A protein surface that mixes acidic side chains, hydrophobic patches and exposed loop backbone poses an awkward chemical problem: covering the hydrophobic parts also strips water from nearby polar groups, which then need new partners. The site considered here was such a surface, formed by helices and loops of a carrier domain-containing protein from Streptosporangiaceae, and the binder was a 123-residue nanobody. All structures, and every shift toward tighter or weaker binding, came from computation and were not checked by experiment.

Target sequence: MGSVTTLTDQVREIWEEVLGISPIDDNDDIFDLGGHSLTITQIIARMRKRLDIEVSLDDFFDNPTIAGIVESLGDD

Starting nanobody: DVQLVESGGGLVQPGGSLRLSCAASGRTFSLELMGWFRQAPGKEREFIGAIRLDSGRTYYALSEYGRFTISRDNSKNTLYLQMNSLRPEDTAVYYCAASLGRGLNYAGYYNYWGQGTLVTVSS

A model of the two together, with the target as the first chain:
């Protein structure tokens, strides 16, 4: 299992990278972590580029946690 | 209003340890976040870490190597920064800060700041 990286782990790495902090819990609210429009836009862009995932600003406001974003993707 | 006063700074040899304190007074029950920053001469202010006061969860700058630990004594309204294995590059003025709201590593979201305490790491 040392080489297996989950989607949640990949999203968490992007958040930690953009926000410059660790550890981030999957249920931490991005706005409590200092997130704002610029950082959220950077996260969205990296998720699209690295993970081929499209997430909107509205999705972040509705699901402001890693767990929530990942869960919303699984519904499809 | 909130007042923050840092203490515990001073001269320490490389490899040594030092604990900084930040005494908070005034309307401290409204605070949501407290954190530590530092500023070395000629450099920009650098985030070290923070603690959420409701949950007690701590967060550290990604570049941190596990040498620094943030803790809090609720009964005394005191925030601590334990620094171990100190190096000359840790020489800086260390600042305590507090926020009424959201924000973590961005200094602009902190509403209250202490005056700073100087830490010098040198033989």

Residues were numbered sequentially along each chain, with no antibody numbering scheme. At the start, the nanobody's framework lay along a target loop: F47 and L62 rested against target I21, while Y60 and L62 made backbone-to-backbone hydrogen bonds with target S22 and G20, respectively. In CDR2, R52 hydrogen-bonded to the backbone of target D32, and both R57 and Y59 engaged target D28. In CDR3, R102 formed a salt bridge with target D32, L104 covered target I21 and L33, and N105 touched target I21 and bonded to the backbone of target L19. Each round mutated the baseline, meaning the best nanobody so far, and was judged against it.

In round 1, R102S ranked about the same as the baseline. The arginine had lain against target F31 and D32 and paired with the latter's charge, whereas serine only grazed them. The salt bridge apparently added little, as is common when water competes for both charges. The baseline kept R102.

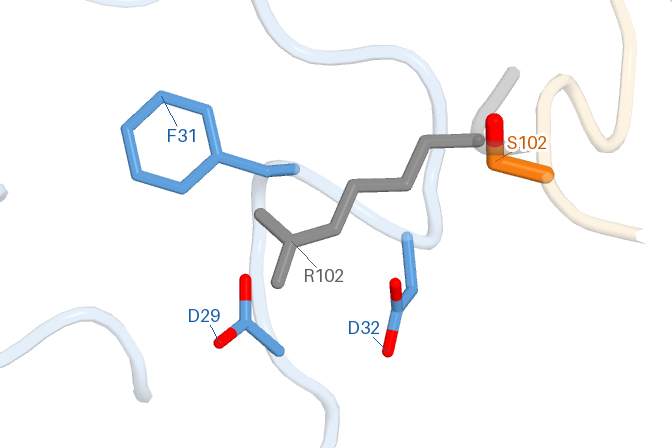
R102S beside target D29, F31 and D32, with the old side chain in gray, the new one in orange and target residues in blue. These views use one predicted model apiece and draw its polar contacts as dashes; the text follows the consensus of the predictions, so the two can differ.

Round 2 made G103N, which was predicted to bind more tightly. Glycine had scarcely reached target D32, while asparagine hydrogen-bonded to the backbone of target F31. The binder's L104 also gained a backbone hydrogen bond with target D32, and its Y59 and L62 picked up contacts with target I21 and S22, respectively. The benefit may therefore have come from the seating of the loop as much as from the new side chain's bond. This design became the baseline.

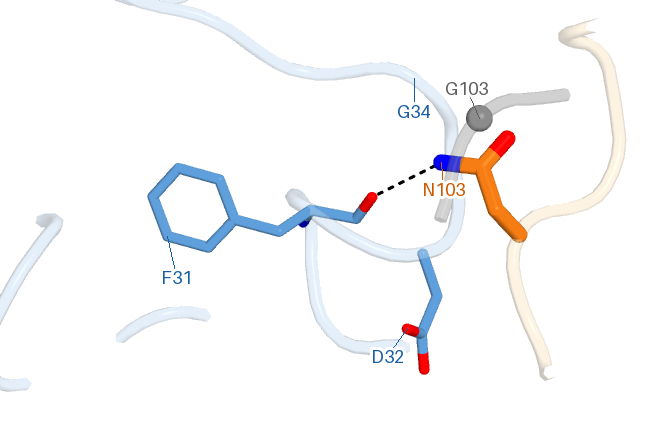
G103N with target F31, D32 and G34.

T58Y/Y106N, in round 3, ranked better. Binder position 58 only brushed target P23 with either residue, and position 106 had no lasting target contact before or after. Elsewhere, binder L104 shifted from target L33 to I21. These contacts neither explained the gain nor showed which mutation was responsible. Both were carried forward.

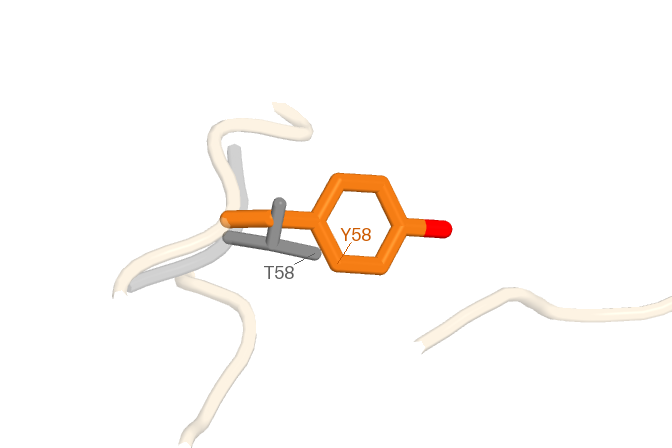
T58Y, with no target residue near enough to be drawn.

Round 4 tried R102P/N103S, and the ranking hardly moved. Proline stayed against target D32 without the salt bridge. In this baseline N103 only skimmed target F31, D32 and G34, so serine, with a light touch on D32, had little to lose. Neither mutation was kept.

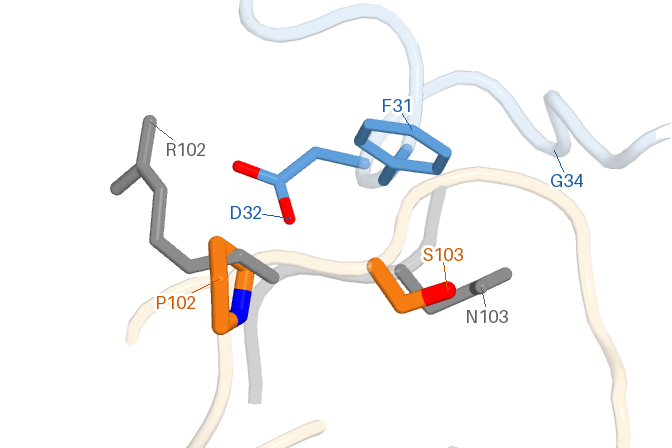
R102P/N103S near target F31, D32 and G34.

With R102K in round 5, predicted binding was essentially unchanged. Lysine preserved the positive charge and the contact with target D32 but formed no salt bridge, a further sign that this ion pair was dispensable. The baseline stood.

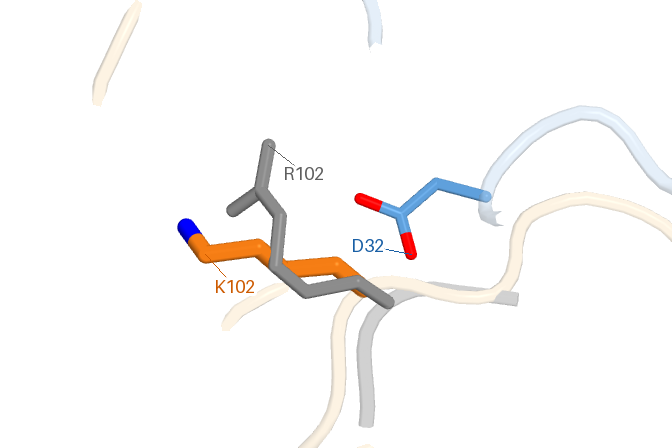
R102K beside target D32.

Round 6 took N103S alone, and it ranked level with the baseline. Faint contacts with target F31, D32 and G34 shrank to a faint contact with D32. The asparagine's amide thus seemed unnecessary in this background, although N103 stayed in the design.

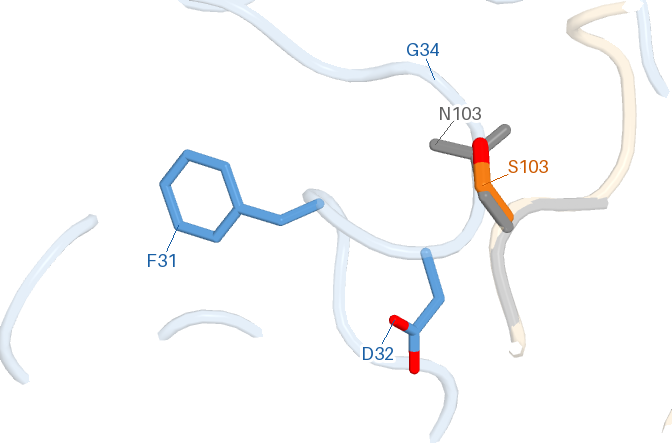
N103S with target F31, D32 and G34.

In round 7, R52H was predicted to bind more weakly. The arginine by now formed a salt bridge with target D28, whereas histidine, shorter and mostly neutral, leaned on target D32. Packing around target I21 rearranged, and binder N105 regained its bond to the backbone of target L19. Those changes apparently did not make up for losing a long, positive side chain among the aspartates, and R52 was retained.

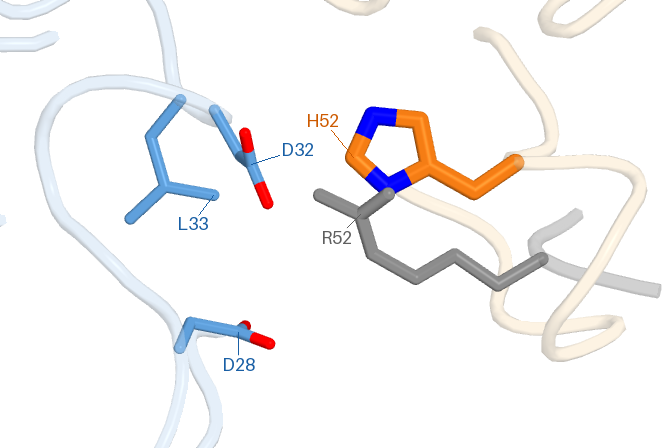
R52H among target D28, D32 and L33.

Y59N/L104H ranked far worse in round 8. Y59 had packed against target I21, P23 and D28 and hydrogen-bonded to D28, while L104 had touched target I21 and bonded through its backbone to target D32. The mutant could not be placed reliably on the target, so there were no new contacts to interpret. Losing two hydrophobic surfaces was a plausible cause, but their shares could not be separated. Both mutations were dropped.

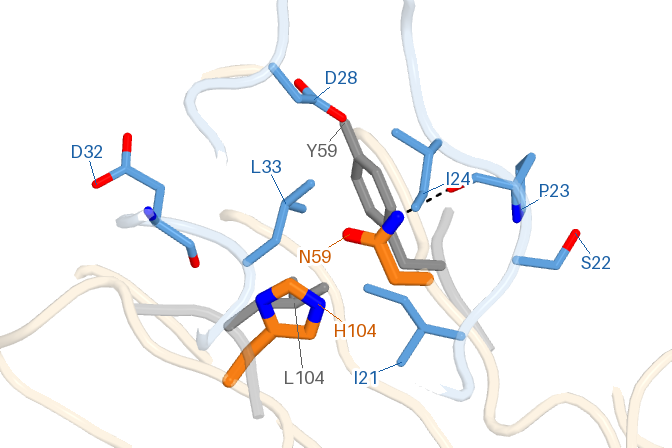
Y59N/L104H with target I21, P23, D28, D32 and L33.

Round 9 introduced R102Y, which ranked worse and was set aside. Tyrosine still touched target D32 but lacked the salt bridge. Since serine, proline and lysine had all given up that bridge without penalty, the likelier problem was a bulky ring at this point in the loop, though the contacts did not show it.

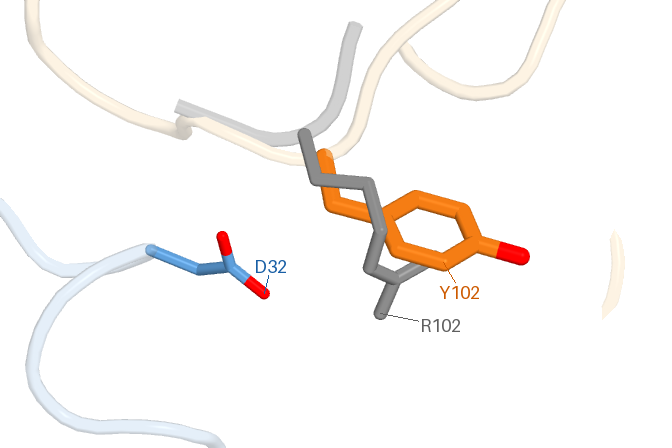
R102Y next to target D32.

Weaker binding was predicted for R57Y in round 10. The arginine, initially paired with target D28, formed its salt bridge with target D25 in this baseline. Tyrosine lay against target P23 and D25 but offered no charge. Added packing seemed a poor exchange for an ion pair here, and R57 remained.

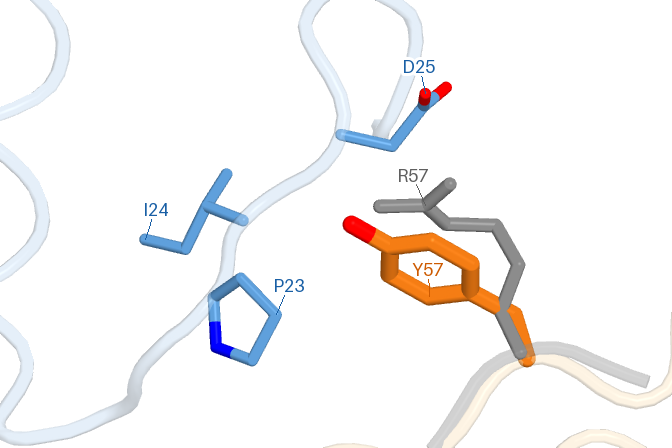
R57Y alongside target P23, I24 and D25.

In round 11, Y59V ranked far worse. Valine held on to target I21 but lost the contacts with target P23 and D28, including the hydrogen bond, and binder R102 lost its salt bridge too. A short hydrophobic group apparently could not replace a ring that spanned the loop and delivered a hydroxyl to a carboxylate. The baseline kept its tyrosine.

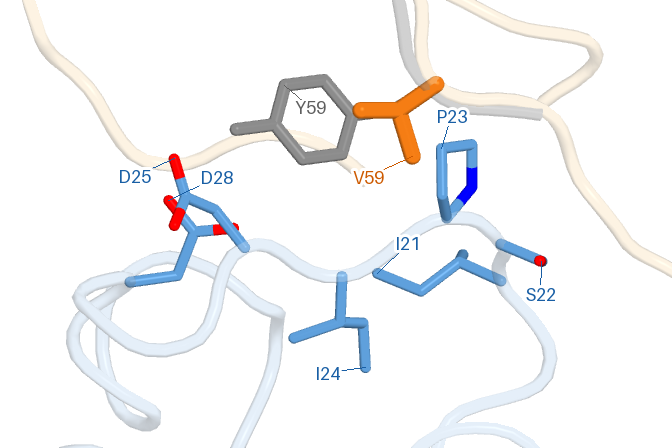
Y59V facing target I21 through D25, and D28.

Round 12 combined R102H/N105D, and the pair was predicted to bind more weakly. Histidine touched target D32 without a salt bridge, and aspartate sat against target I21 as asparagine had. A ring at binder position 102 might have been unwelcome, as in round 9, or the acidic target might have repelled the new negative charge. The round could not distinguish these, and neither mutation was adopted.

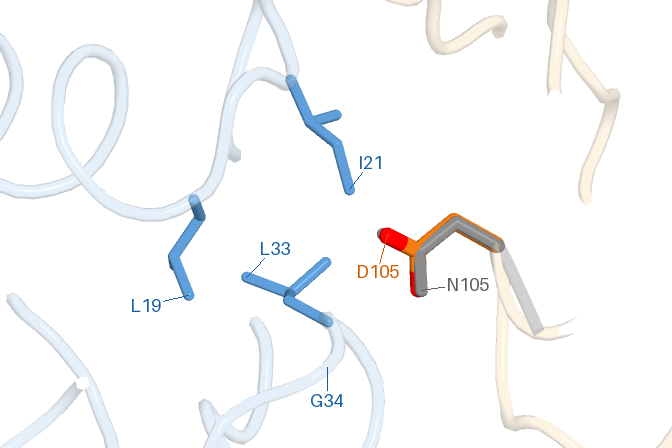
N105D near target L19, I21, L33 and G34.

Y59R, in round 13, ranked far worse and was discarded. Its contacts looked attractive: salt bridges with target D25 and D28 and a hydrogen bond to the backbone of target P23. The tyrosine's packing against target I21, P23 and D28 was gone, however. Together with the valine result, this suggested that the position needed the ring's fit, for which complementary charge was no substitute.

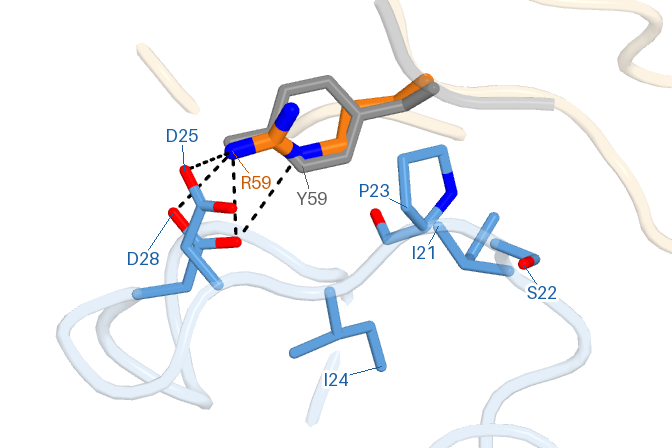
Y59R with target I21 through D25, and D28.

For R52G/N103D in round 14, the prediction was much weaker binding. Glycine lost the salt bridge with target D28 and made no stable contact, while aspartate grazed target F31, D32 and G34 much as asparagine had. Removing a positive charge and adding a negative one probably suited this acidic surface badly, and glycine may also have loosened CDR2. Neither mutation was tested alone, and the baseline was unchanged.

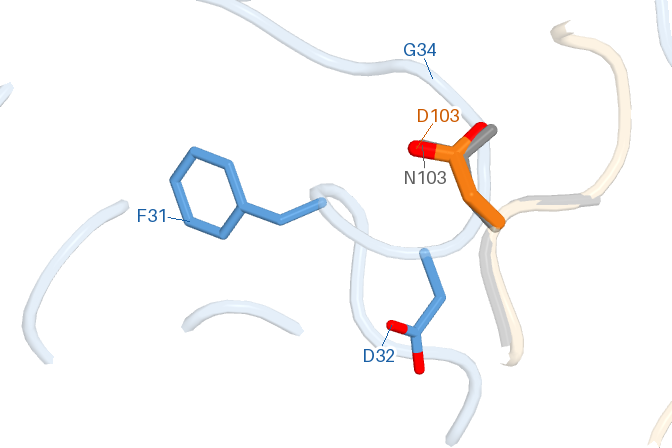
N103D beside target F31, D32 and G34.

Round 15 made the reversion Y58T, which ranked about the same. Either residue only brushed target P23, and binder L104 moved back from target I21 to L33. Because this variant still carried N106, it pointed to Y106N as the likelier source of the gain in round 3. Y58 stayed in the baseline.

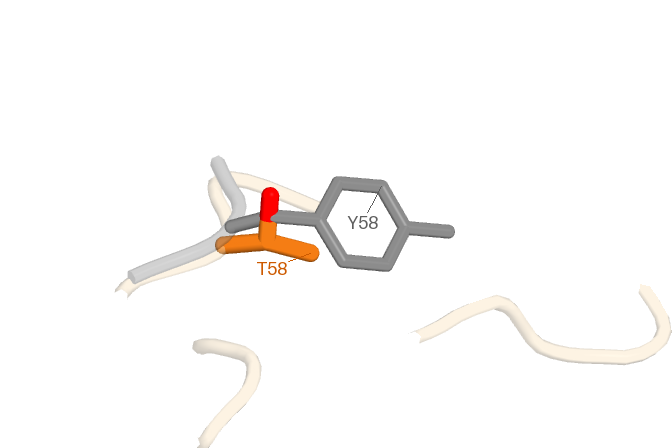
Y58T, with no target residue close enough to appear.

Y58F made no appreciable difference to predicted binding in round 16 and was not kept. Phenylalanine had the same glancing contact with target P23. With threonine, tyrosine and phenylalanine ranking alike, binder position 58 appeared peripheral.

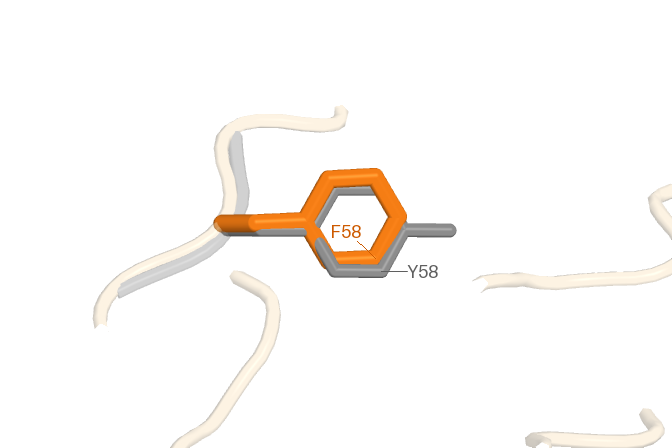
Y58F, with no target residue within drawing range.

In round 17, N105I was predicted to bind more tightly. Isoleucine kept the contact with target I21 and added a backbone-to-backbone hydrogen bond with target L33. Around it, binder F47 met target I21 as binder Y59 and L104 left that residue, L104 settled on target L33, and binder R52 traded its salt bridge for a bond to the backbone of target D32. A hydrocarbon side chain plausibly suited target I21 better than an amide or carboxylate did, and may have helped align the two backbones. This became the baseline.

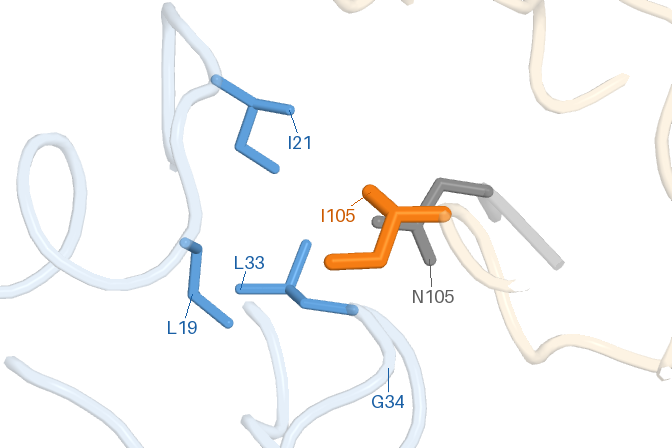
N105I among target L19, I21, L33 and G34.

N103S/L104I ranked worse in round 18 and was dropped. The contacts gave no reason: serine still skimmed target F31, D32 and G34, and isoleucine kept both the backbone bond to target D32 and the packing against target L33. The earlier neutrality of N103S cast suspicion on isoleucine, which branches close to the backbone, but that test had used a different baseline.

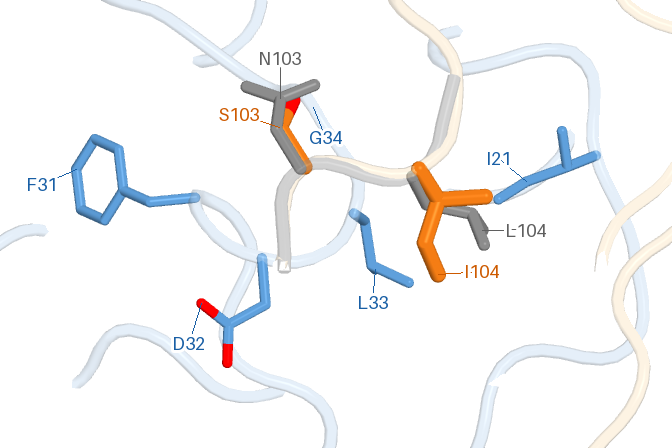
N103S/L104I with target I21, F31, D32, L33 and G34.

Round 19 tried N103T, and weaker binding was predicted. Threonine made the same light contacts with target F31, D32 and G34, yet binder I105 lost its backbone bond to target L33, and binder N106 lost a bond it had by then formed to the backbone of target G34. Unlike asparagine and serine, threonine branches at its beta carbon, which may have shifted the loop. N103 was retained.

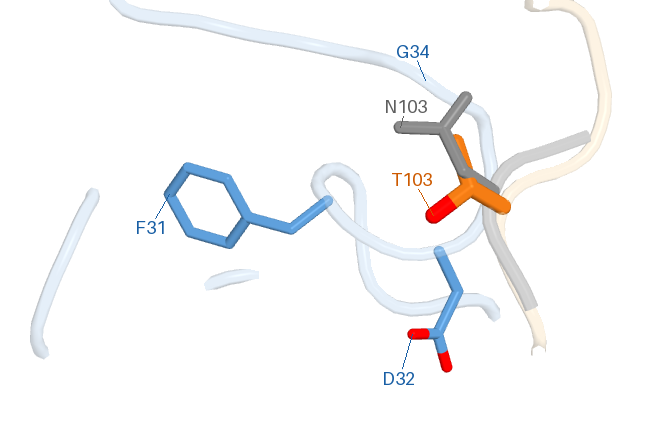
N103T near target F31, D32 and G34.

The best design overall was that of round 17, carrying T58Y/G103N/N105I/Y106N. It ranked far better than the start, and its interface was predicted with confidence.

Final nanobody: DVQLVESGGGLVQPGGSLRLSCAASGRTFSLELMGWFRQAPGKEREFIGAIRLDSGRYYYALSEYGRFTISRDNSKNTLYLQMNSLRPEDTAVYYCAASLGRNLINAGYYNYWGQGTLVTVSS

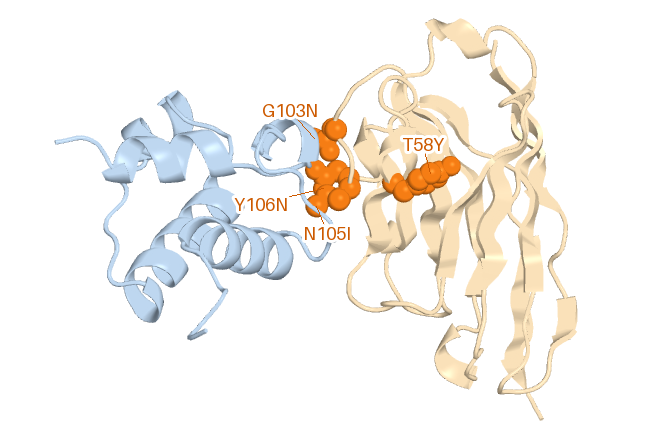
The whole final complex, with the target in pale blue, the binder in pale orange and side chains that differ from the start as orange spheres.

Taken together, the predictions favored a binder that paired with the target's exposed backbone and covered its hydrophobic residues. In the best model, framework Y60 and L62 bonded to target S22 and G20, while CDR3 residues L104, I105 and N106 bonded to the backbone of target D32, L33 and G34. Binder F47, L62 and I105 supplied hydrophobic side chains around target I21, and L104 did so at target L33. In CDR2, the predictions strongly favored tyrosine at 59, with its ring against target P23 and its hydroxyl toward target D28, and preferred long, positive arginines at 52 and 57.

Binder position 58 accepted every residue tried, 102 tolerated serine, proline or lysine in place of arginine, and 103 suited asparagine or, in the background where it was tested alone, serine. The predictions argued against replacing Y59, removing the arginine at 52 or 57, or placing an aromatic ring at 102 or threonine at 103. Less certainly, because the evidence came from paired mutations, they also disfavored isoleucine at 104 and acidic side chains at 103 or 105.